# Antibody replacements against a Catenuloplanes DUF2087 protein

The target is a DUF2087 domain-containing protein from Catenuloplanes.

Target sequence: MSDADDAAVRTFVRDGRLTAMPGKLSRRRAVLDHLARASFAPGRRYREPEINDILRAWCDGVPGVDHVAIRRYLIDLDILAREDGLYWRAYEA

Starting antibody Fv, numbered sequentially along each chain: VH: EVQLVQSGAEVKKPGESLRISCKGSGYDVDDLLLSWVRQMPGKGLEWMGRIFIYSSHINYSPSFQGHVTLSADKSISTAYLQWSSLKASDTAIYYCARLEFLDQLVLDSWGQGTLVTVSS VL: DIQMTQSPSSLSASVGDRVTITCRASQSIDDYLNWYQQKPGKAPKLLIYAATTLQSGVPSRFSGRLSGTDFTLTISSLQPEDFATYYCQQDYSSSYTFGQGTKVEIK

Modelled complex:
């Protein structure tokens, strides 16, 4: 993890929650990668309700950030993969 | 003005190598998450993969993994699509397209396309 | 991979006609479905994302609808500039797939 990635996490993550969604893709990817490493075990498959519960905990009470958006970004930024209602980590860190 | 500018048309023979490019002119390099899309003559669109130029992180379509190489040079905001050994079946137009980063990620900005013709 | 099956593959229509194009996903993809328009010699242009949301600058005669795994693009009153090929594309999976396209031609 680069110094820039560490700085993004310090800025946008507090007490196991997002403070906001980063505007730049590089910062967003770093923060969401951190979220995924903290939340999802390598090699484990998750159903969407499980994913939603975990993601709600990260964004509960944060204006302008919802779990559906986070779930979509995790897929589009190649942090999680999904198929047929199952989710898993796309890479090990 | 912001735009995706692709390299010019190519005429090649089977077995030759080729690298084509897509430059994100006027974009912040941190915002360049680019997909490559193939369109064979008279056929539909096929997603080949994507690359985040800033980090060089790549995701390949299973149909194209091992057949093409994606790469990037972030110092010039440019992504590349490369073949080590072209086949006649690689004849197509190749588009690059940017995932727009607003409310959700969608392929909203497209380059002009690069025609690659591979014939004996 | 998620297969997207478009129908019809082509259709002929007149200016002013109501045109409907259907796309079916091989599995549930929620509303992760986009529609594109492509004119000959041009790059595709995004029309609709999230199954029903019009992209900025797209005329209101275009609309999207979904029911289960069936998605429709409707042009309420076809205009001369709407003669093109239309593609659906899913972004539910990190591996995107397109439908095979529907060509809309002048009758």
């Amino acid at each position: 993890m680069s110094d820039a990635d560490d700085a993004a996490v310090r800025t946008f993550v507090r007490d196991g929650r997002l403070t906001a969604m980063p505007g730049k893709l590089s910062r967003r990817r770093a923060v969401l990668d951190h979220l995924a490493r903290a939340s999802f075990a390598p090699g484990r498959r998750y159903r969407e309700p499980e994913i939603n519960d975990i993601l709600r905990a990260w964004c509960d009470g944060v204006p302008g950030v919802d779990h559906v958006a986070i779930r979509r970004y995790l897929i589009d930024l190649d942090i999680l993969a999904r198929e047929d209602g199952l989710y898993w980590r796309a890479y090990e860190a | 003005e912001v735009q995706l500018v692709q390299s010019g048309a190519e005429v090649k023979k089977p077995g030759e190598s080729l690298r084509i490019s897509c430059k994100g002119s006027g974009y912040d390099v941190d915002d360049l998450l680019l997909s490559w899309v193939r369109q064979m003559p008279g056929k539909g669109l096929e997603w080949m993969g994507r690359i985040f130029i800033y980090s060089s992180h790549i995701n390949y379509s299973p149909s194209f993994q091992g057949h093409v190489t994606l790469s990037a040079d972030k110092s010039i905001s440019t992504a590349y699509l490369q073949w080590s050994s072209l086949k006649a079946s690689d004849t197509a137009i190749y588009y690059c397209a940017r995932l727009e980063f607003l409310d959700q990620l969608v392929l909203d900005s497209w380059g002009q396309g690069t025609l690659v013709t591979v014939s004996s | 991979d998620i297969q997207m099956t478009q129908s019809p593959s082509s259709l002929s229509a007149s200016v002013g006609d109501r045109v409907t194009i259907t796309c079916r996903a091989s599995q549930s993809i929620d509303d992760y479905l986009n529609w594109y328009q492509q004119k000959p010699g041009k790059a595709p242009k995004l029309l609709i994302y999230a199954a029903t949301t019009l992209q900025s600058g797209v005329p209101s005669r275009f609309s999207g609808r979904l029911s289960g795994t069936d998605f429709t693009l409707t042009i309420s009153s076809l205009q001369p500039e709407d003669f093109a090929t239309y593609y659906c594309q899913q972004d539910y999976s990190s591996s995107y797939t397109f439908g095979q396209g529907t060509k809309v031609e002048i009758k």

All structures and binding effects here are computed predictions, not bench measurements.

## 1. Light p.Tyr32Val

Light p.Tyr32Val makes computed binding go down, so the starting design remains the baseline. In CDR-L1, the tyrosine packs against target Arg72 and Arg82, which valine hardly reaches. Arginines stack well on aromatic rings, and losing that surface probably explains the drop.

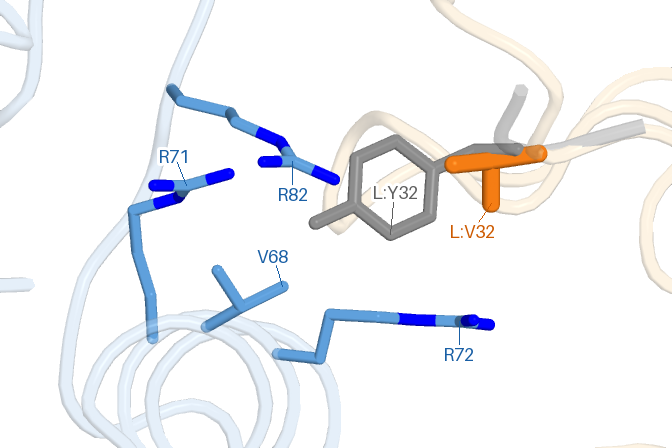
Light p.Tyr32Val near target Arg72 and Arg82, with the old side chain gray, the new one orange and target residues blue. The close-ups each come from a single predicted structure, whose polar contacts are dashed; the discussion ignores those that don't recur across predictions.

## 2. Heavy p.Gln104Arg

With heavy p.Gln104Arg, computed binding holds about level, and the baseline stays. The CDR-H3 glutamine rests on target Arg72, whereas arginine puts a like charge beside it. The heavy Leu105 backbone gains a hydrogen bond to target Asp76, perhaps offsetting the repulsion.

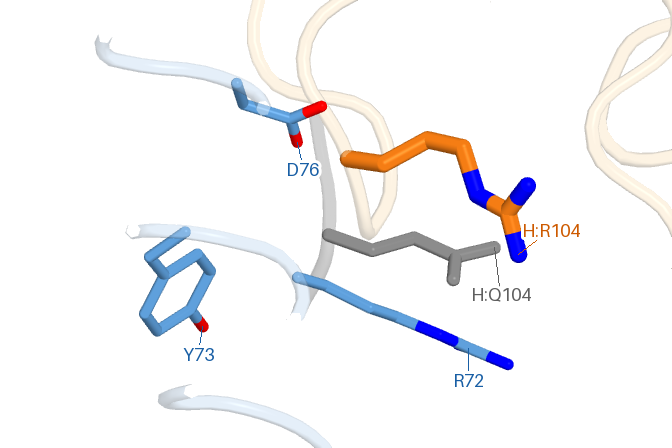
Heavy p.Gln104Arg with target Arg72, Tyr73 and Asp76.

## 3. Heavy p.His57Asn + light p.Tyr92Gln

Computed binding goes down sharply for heavy p.His57Asn + light p.Tyr92Gln, and the pair is dropped. In the baseline, the CDR-H2 histidine hydrogen-bonds to target Arg29 and packs against Arg29, Asp78 and Tyr91. The CDR-L3 tyrosine lies on target Arg82, bonds to it through the backbone, and also hydrogen-bonds to the target Gly85 backbone. Amides cannot supply the same ring surfaces, but the mutant has no reliable pose, and either replacement could be responsible.

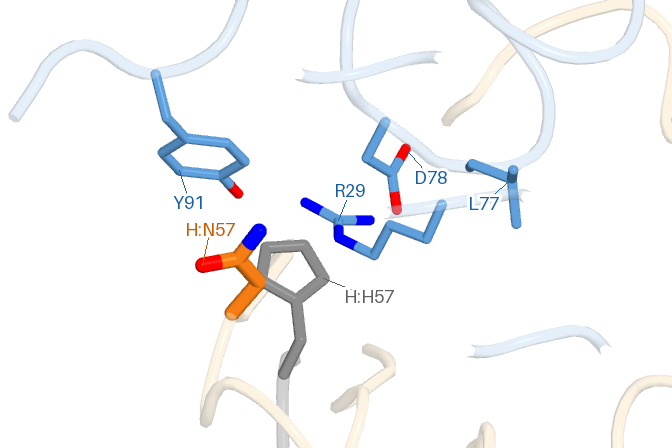
Heavy p.His57Asn with target Arg29, Asp78 and Tyr91.

## 4. Heavy p.Asp30Val + heavy p.Tyr54Leu

Heavy p.Asp30Val + heavy p.Tyr54Leu sends computed binding far down, leaving the baseline in place. The CDR-H1 aspartate forms a salt bridge with target Lys24 and a hydrogen bond with Ser26, which the CDR-H2 tyrosine also packs against. Aliphatic side chains seem a poor match for this polar patch, though the mutant's placement is too uncertain to confirm that.

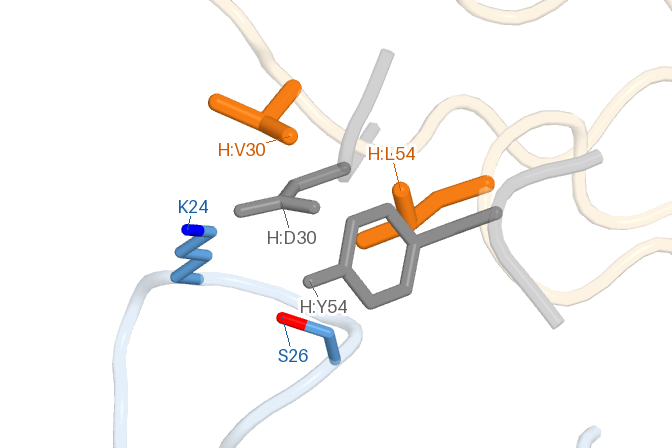
Heavy p.Asp30Val + heavy p.Tyr54Leu with target Lys24 and Ser26.

## 5. Heavy p.Phe52Tyr + light p.Tyr92Asn

For heavy p.Phe52Tyr + light p.Tyr92Asn, computed binding goes down steeply, and neither is kept. The CDR-H2 phenylalanine packs on target Ser26 and Arg29, where an added hydroxyl may not fit. Asparagine removes the light-chain ring lying against target Arg82. No trustworthy complex emerges to test either idea.

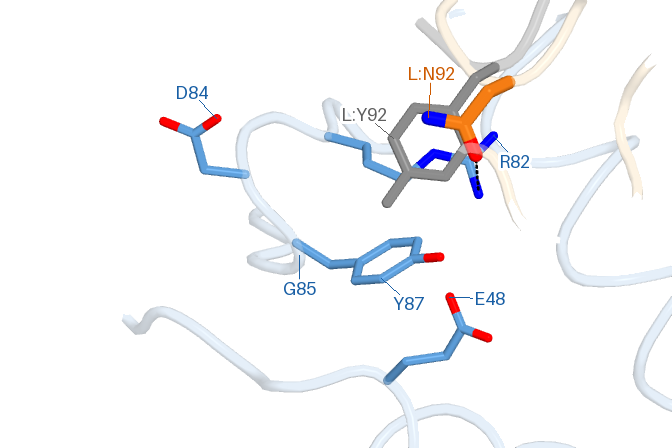
Light p.Tyr92Asn near target Arg82, Asp84 and Gly85.

## 6. Heavy p.Phe52Trp + light p.Tyr92Arg

Heavy p.Phe52Trp + light p.Tyr92Arg also takes computed binding a long way down and is discarded. Tryptophan could crowd target Ser26 and Arg29, while arginine would bring positive charge toward target Arg82. The pose is again unresolved. Every mutant replacing light Tyr92 has fallen heavily, which suggests the ring matters, although each carries a second replacement.

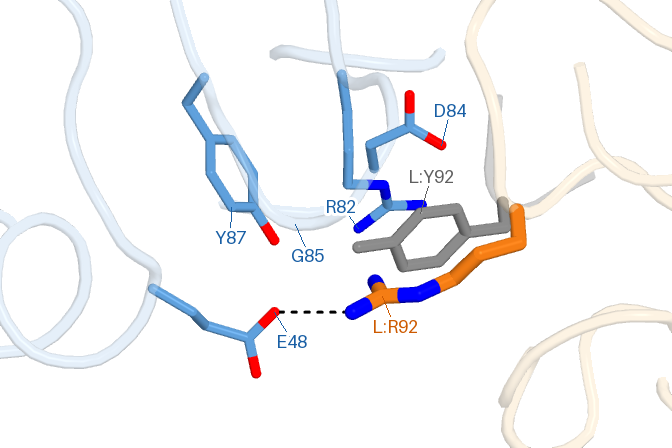
Light p.Tyr92Arg near target Glu48, Arg82 and Gly85.

## 7. Light p.Ser94Asp + light p.Tyr96Asn

Computed binding goes down greatly with light p.Ser94Asp + light p.Tyr96Asn, so the baseline stands. Both original CDR-L3 residues only graze the target, serine at Ile75 and Asp78 and tyrosine at Asp76. Such light contacts do not explain why the mutant lacks a dependable pose. Repulsion from target Asp78 or a change in loop shape is possible.

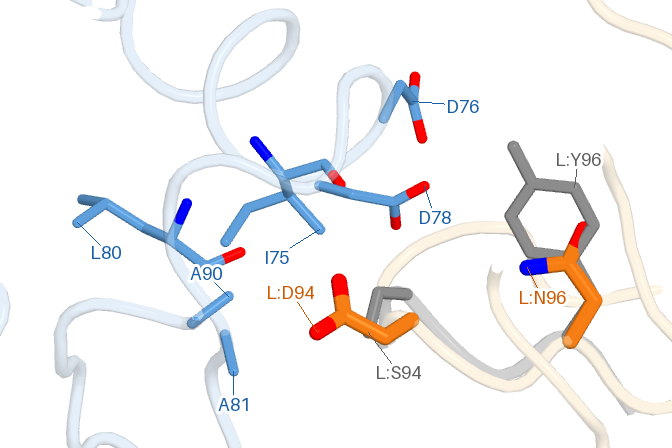
Light p.Ser94Asp + light p.Tyr96Asn laid onto the earlier pose, near target Ile75, Asp76 and Asp78.

## 8. Heavy p.Ile58Thr + heavy p.Phe101Tyr

Heavy p.Ile58Thr + heavy p.Phe101Tyr makes computed binding go up, and this mutant becomes the baseline. In CDR-H2, isoleucine brushes target Tyr91, while threonine makes no lasting contact. The CDR-H3 ring trades a faint touch on target Arg28 for one on Tyr73, and heavy Leu105 stops packing on target Asp76. These contacts leave the gain unexplained.

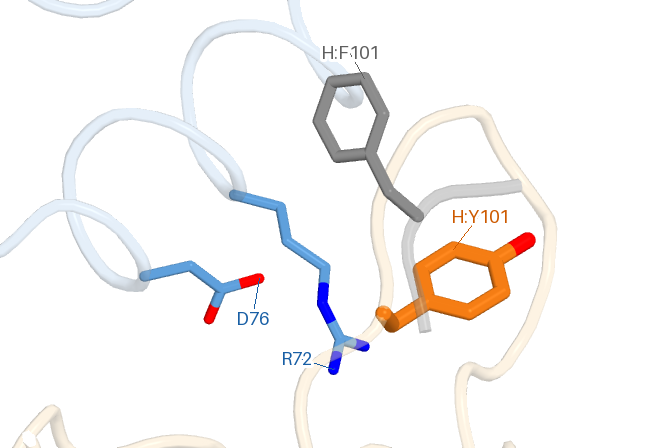
Heavy p.Phe101Tyr near target Arg72 and Asp76, with the old binder laid onto the new pose.

## 9. Light p.Ser95Lys

With light p.Ser95Lys, computed binding goes up again, and the lysine joins the baseline. Neither residue at this CDR-L3 position touches the target consistently. The contacts change in CDR-H1 instead: heavy Asp31 now packs on target Lys24 and Leu25 and hydrogen-bonds to the Ser26 backbone, while heavy Asp30 lets go of Ser26. The benefit appears indirect, perhaps from a shift in how the antibody sits.

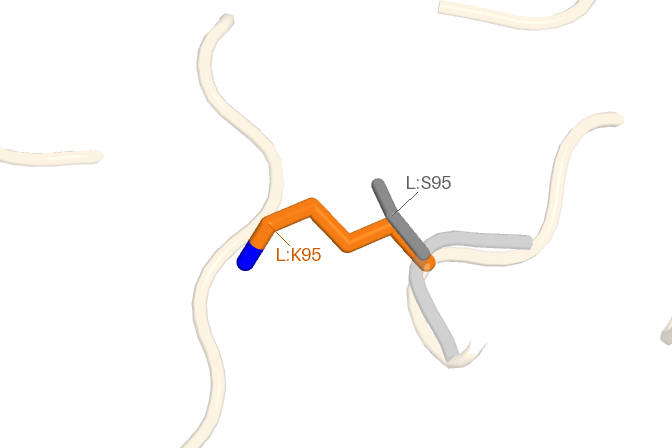
Light p.Ser95Lys, with no target residue close enough to draw.

## 10. Heavy p.Tyr101Phe + light p.Asp30Arg

Heavy p.Tyr101Phe + light p.Asp30Arg drives computed binding far down and is set aside. In the current baseline, heavy Tyr101 packs on target Arg72 and Tyr73, whereas phenylalanine lies against Leu25, Arg28, Tyr73 and Leu77. In CDR-L1, arginine turns a like-charge approach to target Glu48 into a salt bridge, but comes close to the positive Arg71. Heavy Asp31 also loses its hold on target Lys24 and Leu25, so the rearrangement may cost more than the bridge provides.

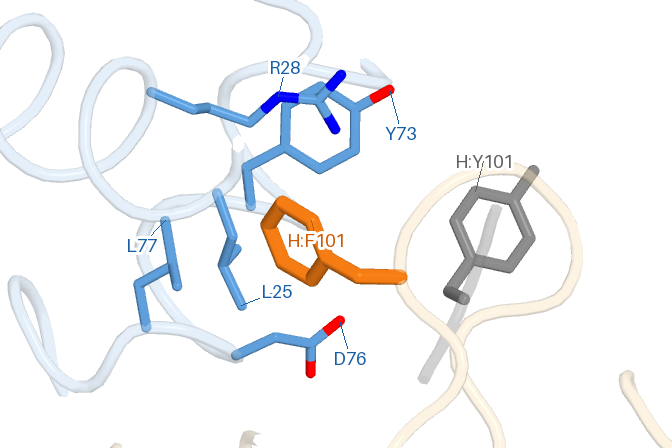
Heavy p.Tyr101Phe among target Leu25, Arg28, Tyr73 and Leu77, with the old binder laid onto the new pose.

## 11. Heavy p.Tyr54Leu + light p.Ser94Thr

Computed binding goes down severely for heavy p.Tyr54Leu + light p.Ser94Thr, and the baseline is retained. Leucine removes the ring on target Ser26, and threonine adds a methyl where serine skims target Ile75 and Asp78. The mutant cannot be placed with confidence. Heavy p.Tyr54Leu also features in mutant 4, making it a suspect, though it is not isolated.

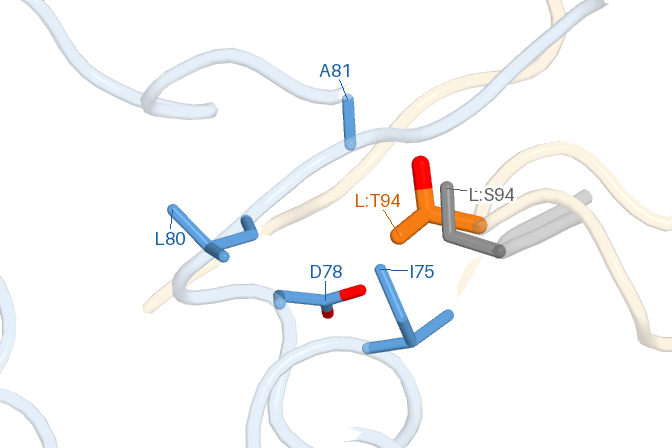
Light p.Ser94Thr near target Ile75 and Asp78.

## 12. Heavy p.Tyr101Phe

On its own, heavy p.Tyr101Phe leaves computed binding essentially unchanged, and tyrosine stays. The ring keeps its packing on target Arg72 but leaves Tyr73, which gains a hydrogen bond from the heavy Leu102 backbone. Heavy Glu100 picks up target Asp76, while heavy Asp31 loses a hydrogen bond to target Ser26. The hydroxyl looks dispensable here, which points to light p.Asp30Arg, alone or in combination, as the problem in mutant 10.

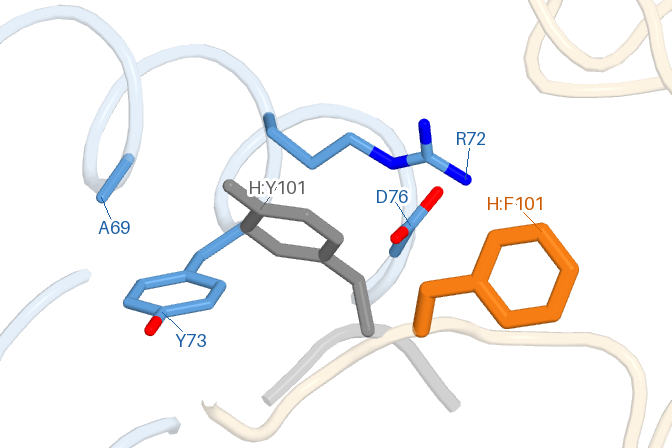
Heavy p.Tyr101Phe with target Arg72, Tyr73 and Asp76.

## 13. Light p.Asp30Asn

Light p.Asp30Asn brings computed binding down sharply and is not adopted. Asparagine removes the like charge near target Glu48 and makes no stable contact, so local chemistry does not explain the loss. As in mutant 10, heavy Asp31 loses contacts, here with target Lys24 and Ser26, and heavy Asp30 returns to Ser26. The light-chain aspartate may help maintain the overall orientation.

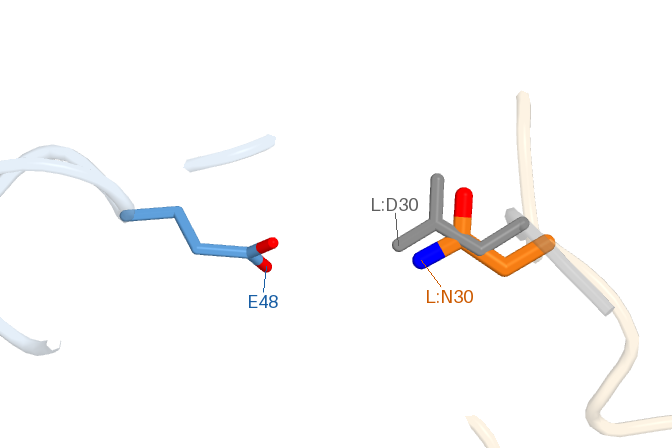
Light p.Asp30Asn beside target Glu48.

## 14. Heavy p.Ser55Asp + light p.Tyr96Trp

For heavy p.Ser55Asp + light p.Tyr96Trp, computed binding goes up, and both enter the baseline. The CDR-H2 serine has no persistent target contact, whereas aspartate forms a salt bridge with target Arg29. Tryptophan gives up the tyrosine's slight touch on target Asp76, but nearby light Ser94 now packs on target Ile75 and hydrogen-bonds to Asp78. These gains plausibly outweigh losing the heavy Arg50 bridge to target Asp78 and the heavy Tyr101 packing on target Tyr73. The credit belongs to the pair.

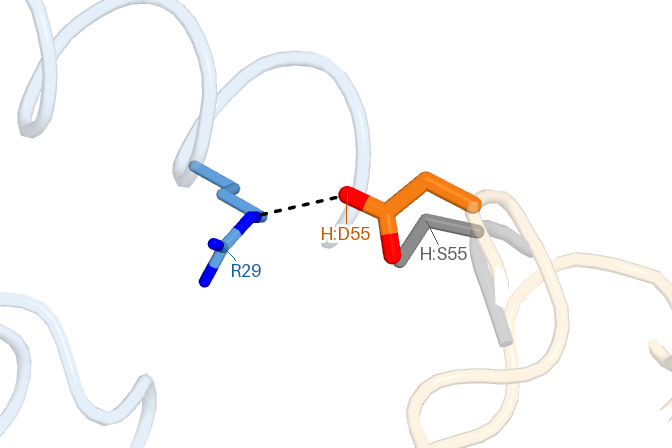
Heavy p.Ser55Asp with target Arg29.

## 15. Heavy p.Tyr54Ser + light p.Tyr32Glu

With heavy p.Tyr54Ser + light p.Tyr32Glu, computed binding goes far down, and the baseline holds. Serine gives up the packing on target Ser26 and only brushes Arg29. Glutamate forms salt bridges with target Arg72 and Arg82, but no longer packs on Arg82. Heavy Arg50 regains target Asp78, yet heavy Phe52 loses target Ser26, heavy His57 its bond to target Asp78, and light Ser94 its packing on target Ile75. Charge pairing apparently cannot make up for removing both rings.

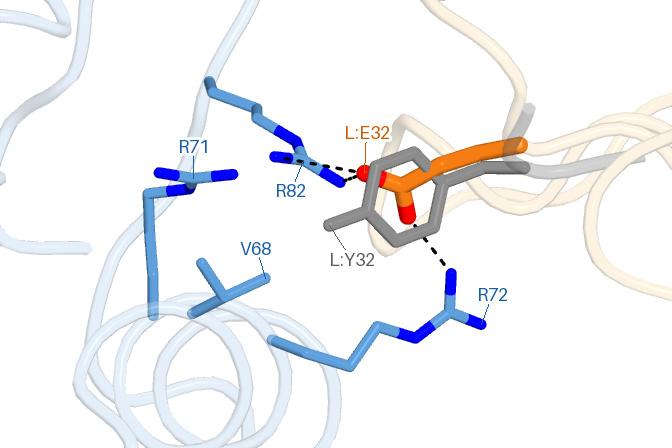
Light p.Tyr32Glu with target Arg72 and Arg82.

## What the predictions favor

The best design is mutant 14, which carries heavy p.Ser55Asp + p.Ile58Thr + p.Phe101Tyr and light p.Ser95Lys + p.Tyr96Trp. Its computed binding is far above the start's, and its interface is predicted with confidence.

Final sequence: VH: EVQLVQSGAEVKKPGESLRISCKGSGYDVDDLLLSWVRQMPGKGLEWMGRIFIYDSHTNYSPSFQGHVTLSADKSISTAYLQWSSLKASDTAIYYCARLEYLDQLVLDSWGQGTLVTVSS VL: DIQMTQSPSSLSASVGDRVTITCRASQSIDDYLNWYQQKPGKAPKLLIYAATTLQSGVPSRFSGRLSGTDFTLTISSLQPEDFATYYCQQDYSSKWTFGQGTKVEIK

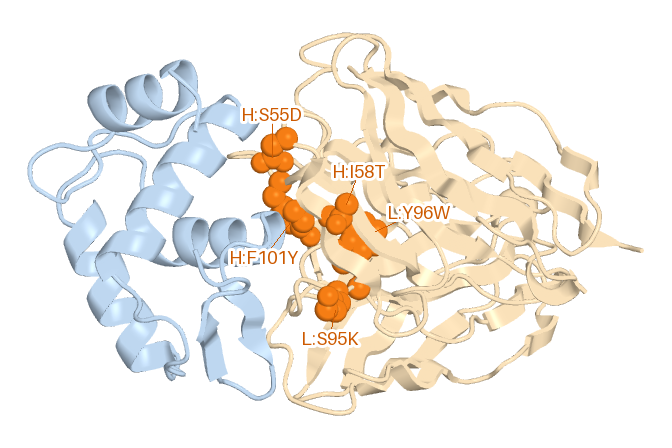
The final complex, with the target pale blue, the binder pale orange and side chains that differ from the start as orange spheres.

Around target Lys24, Leu25, Ser26 and Arg29, the predictions favor acids alongside rings: heavy Asp31 for hydrogen bonds, heavy Asp55 for a salt bridge, and heavy Phe52, Tyr54 and His57 for packing. Target Asp78 is met by small or polar hydrogen-bonding partners at heavy His57, heavy Asn59 and light Ser94.

At target Arg72 and Arg82, they favor aromatic surfaces from light Tyr32, light Tyr92 and either tyrosine or phenylalanine at heavy 101, with light Asp91 bridging to target Arg72. Light Lys95 helps without touching the target.

The predictions argue against shrinking the interface rings, even in exchange for salt bridges, although only light Tyr32 is shown by a single replacement to need its bulk. They also argue against neutralizing or reversing light Asp30, however awkward it looks beside target Glu48.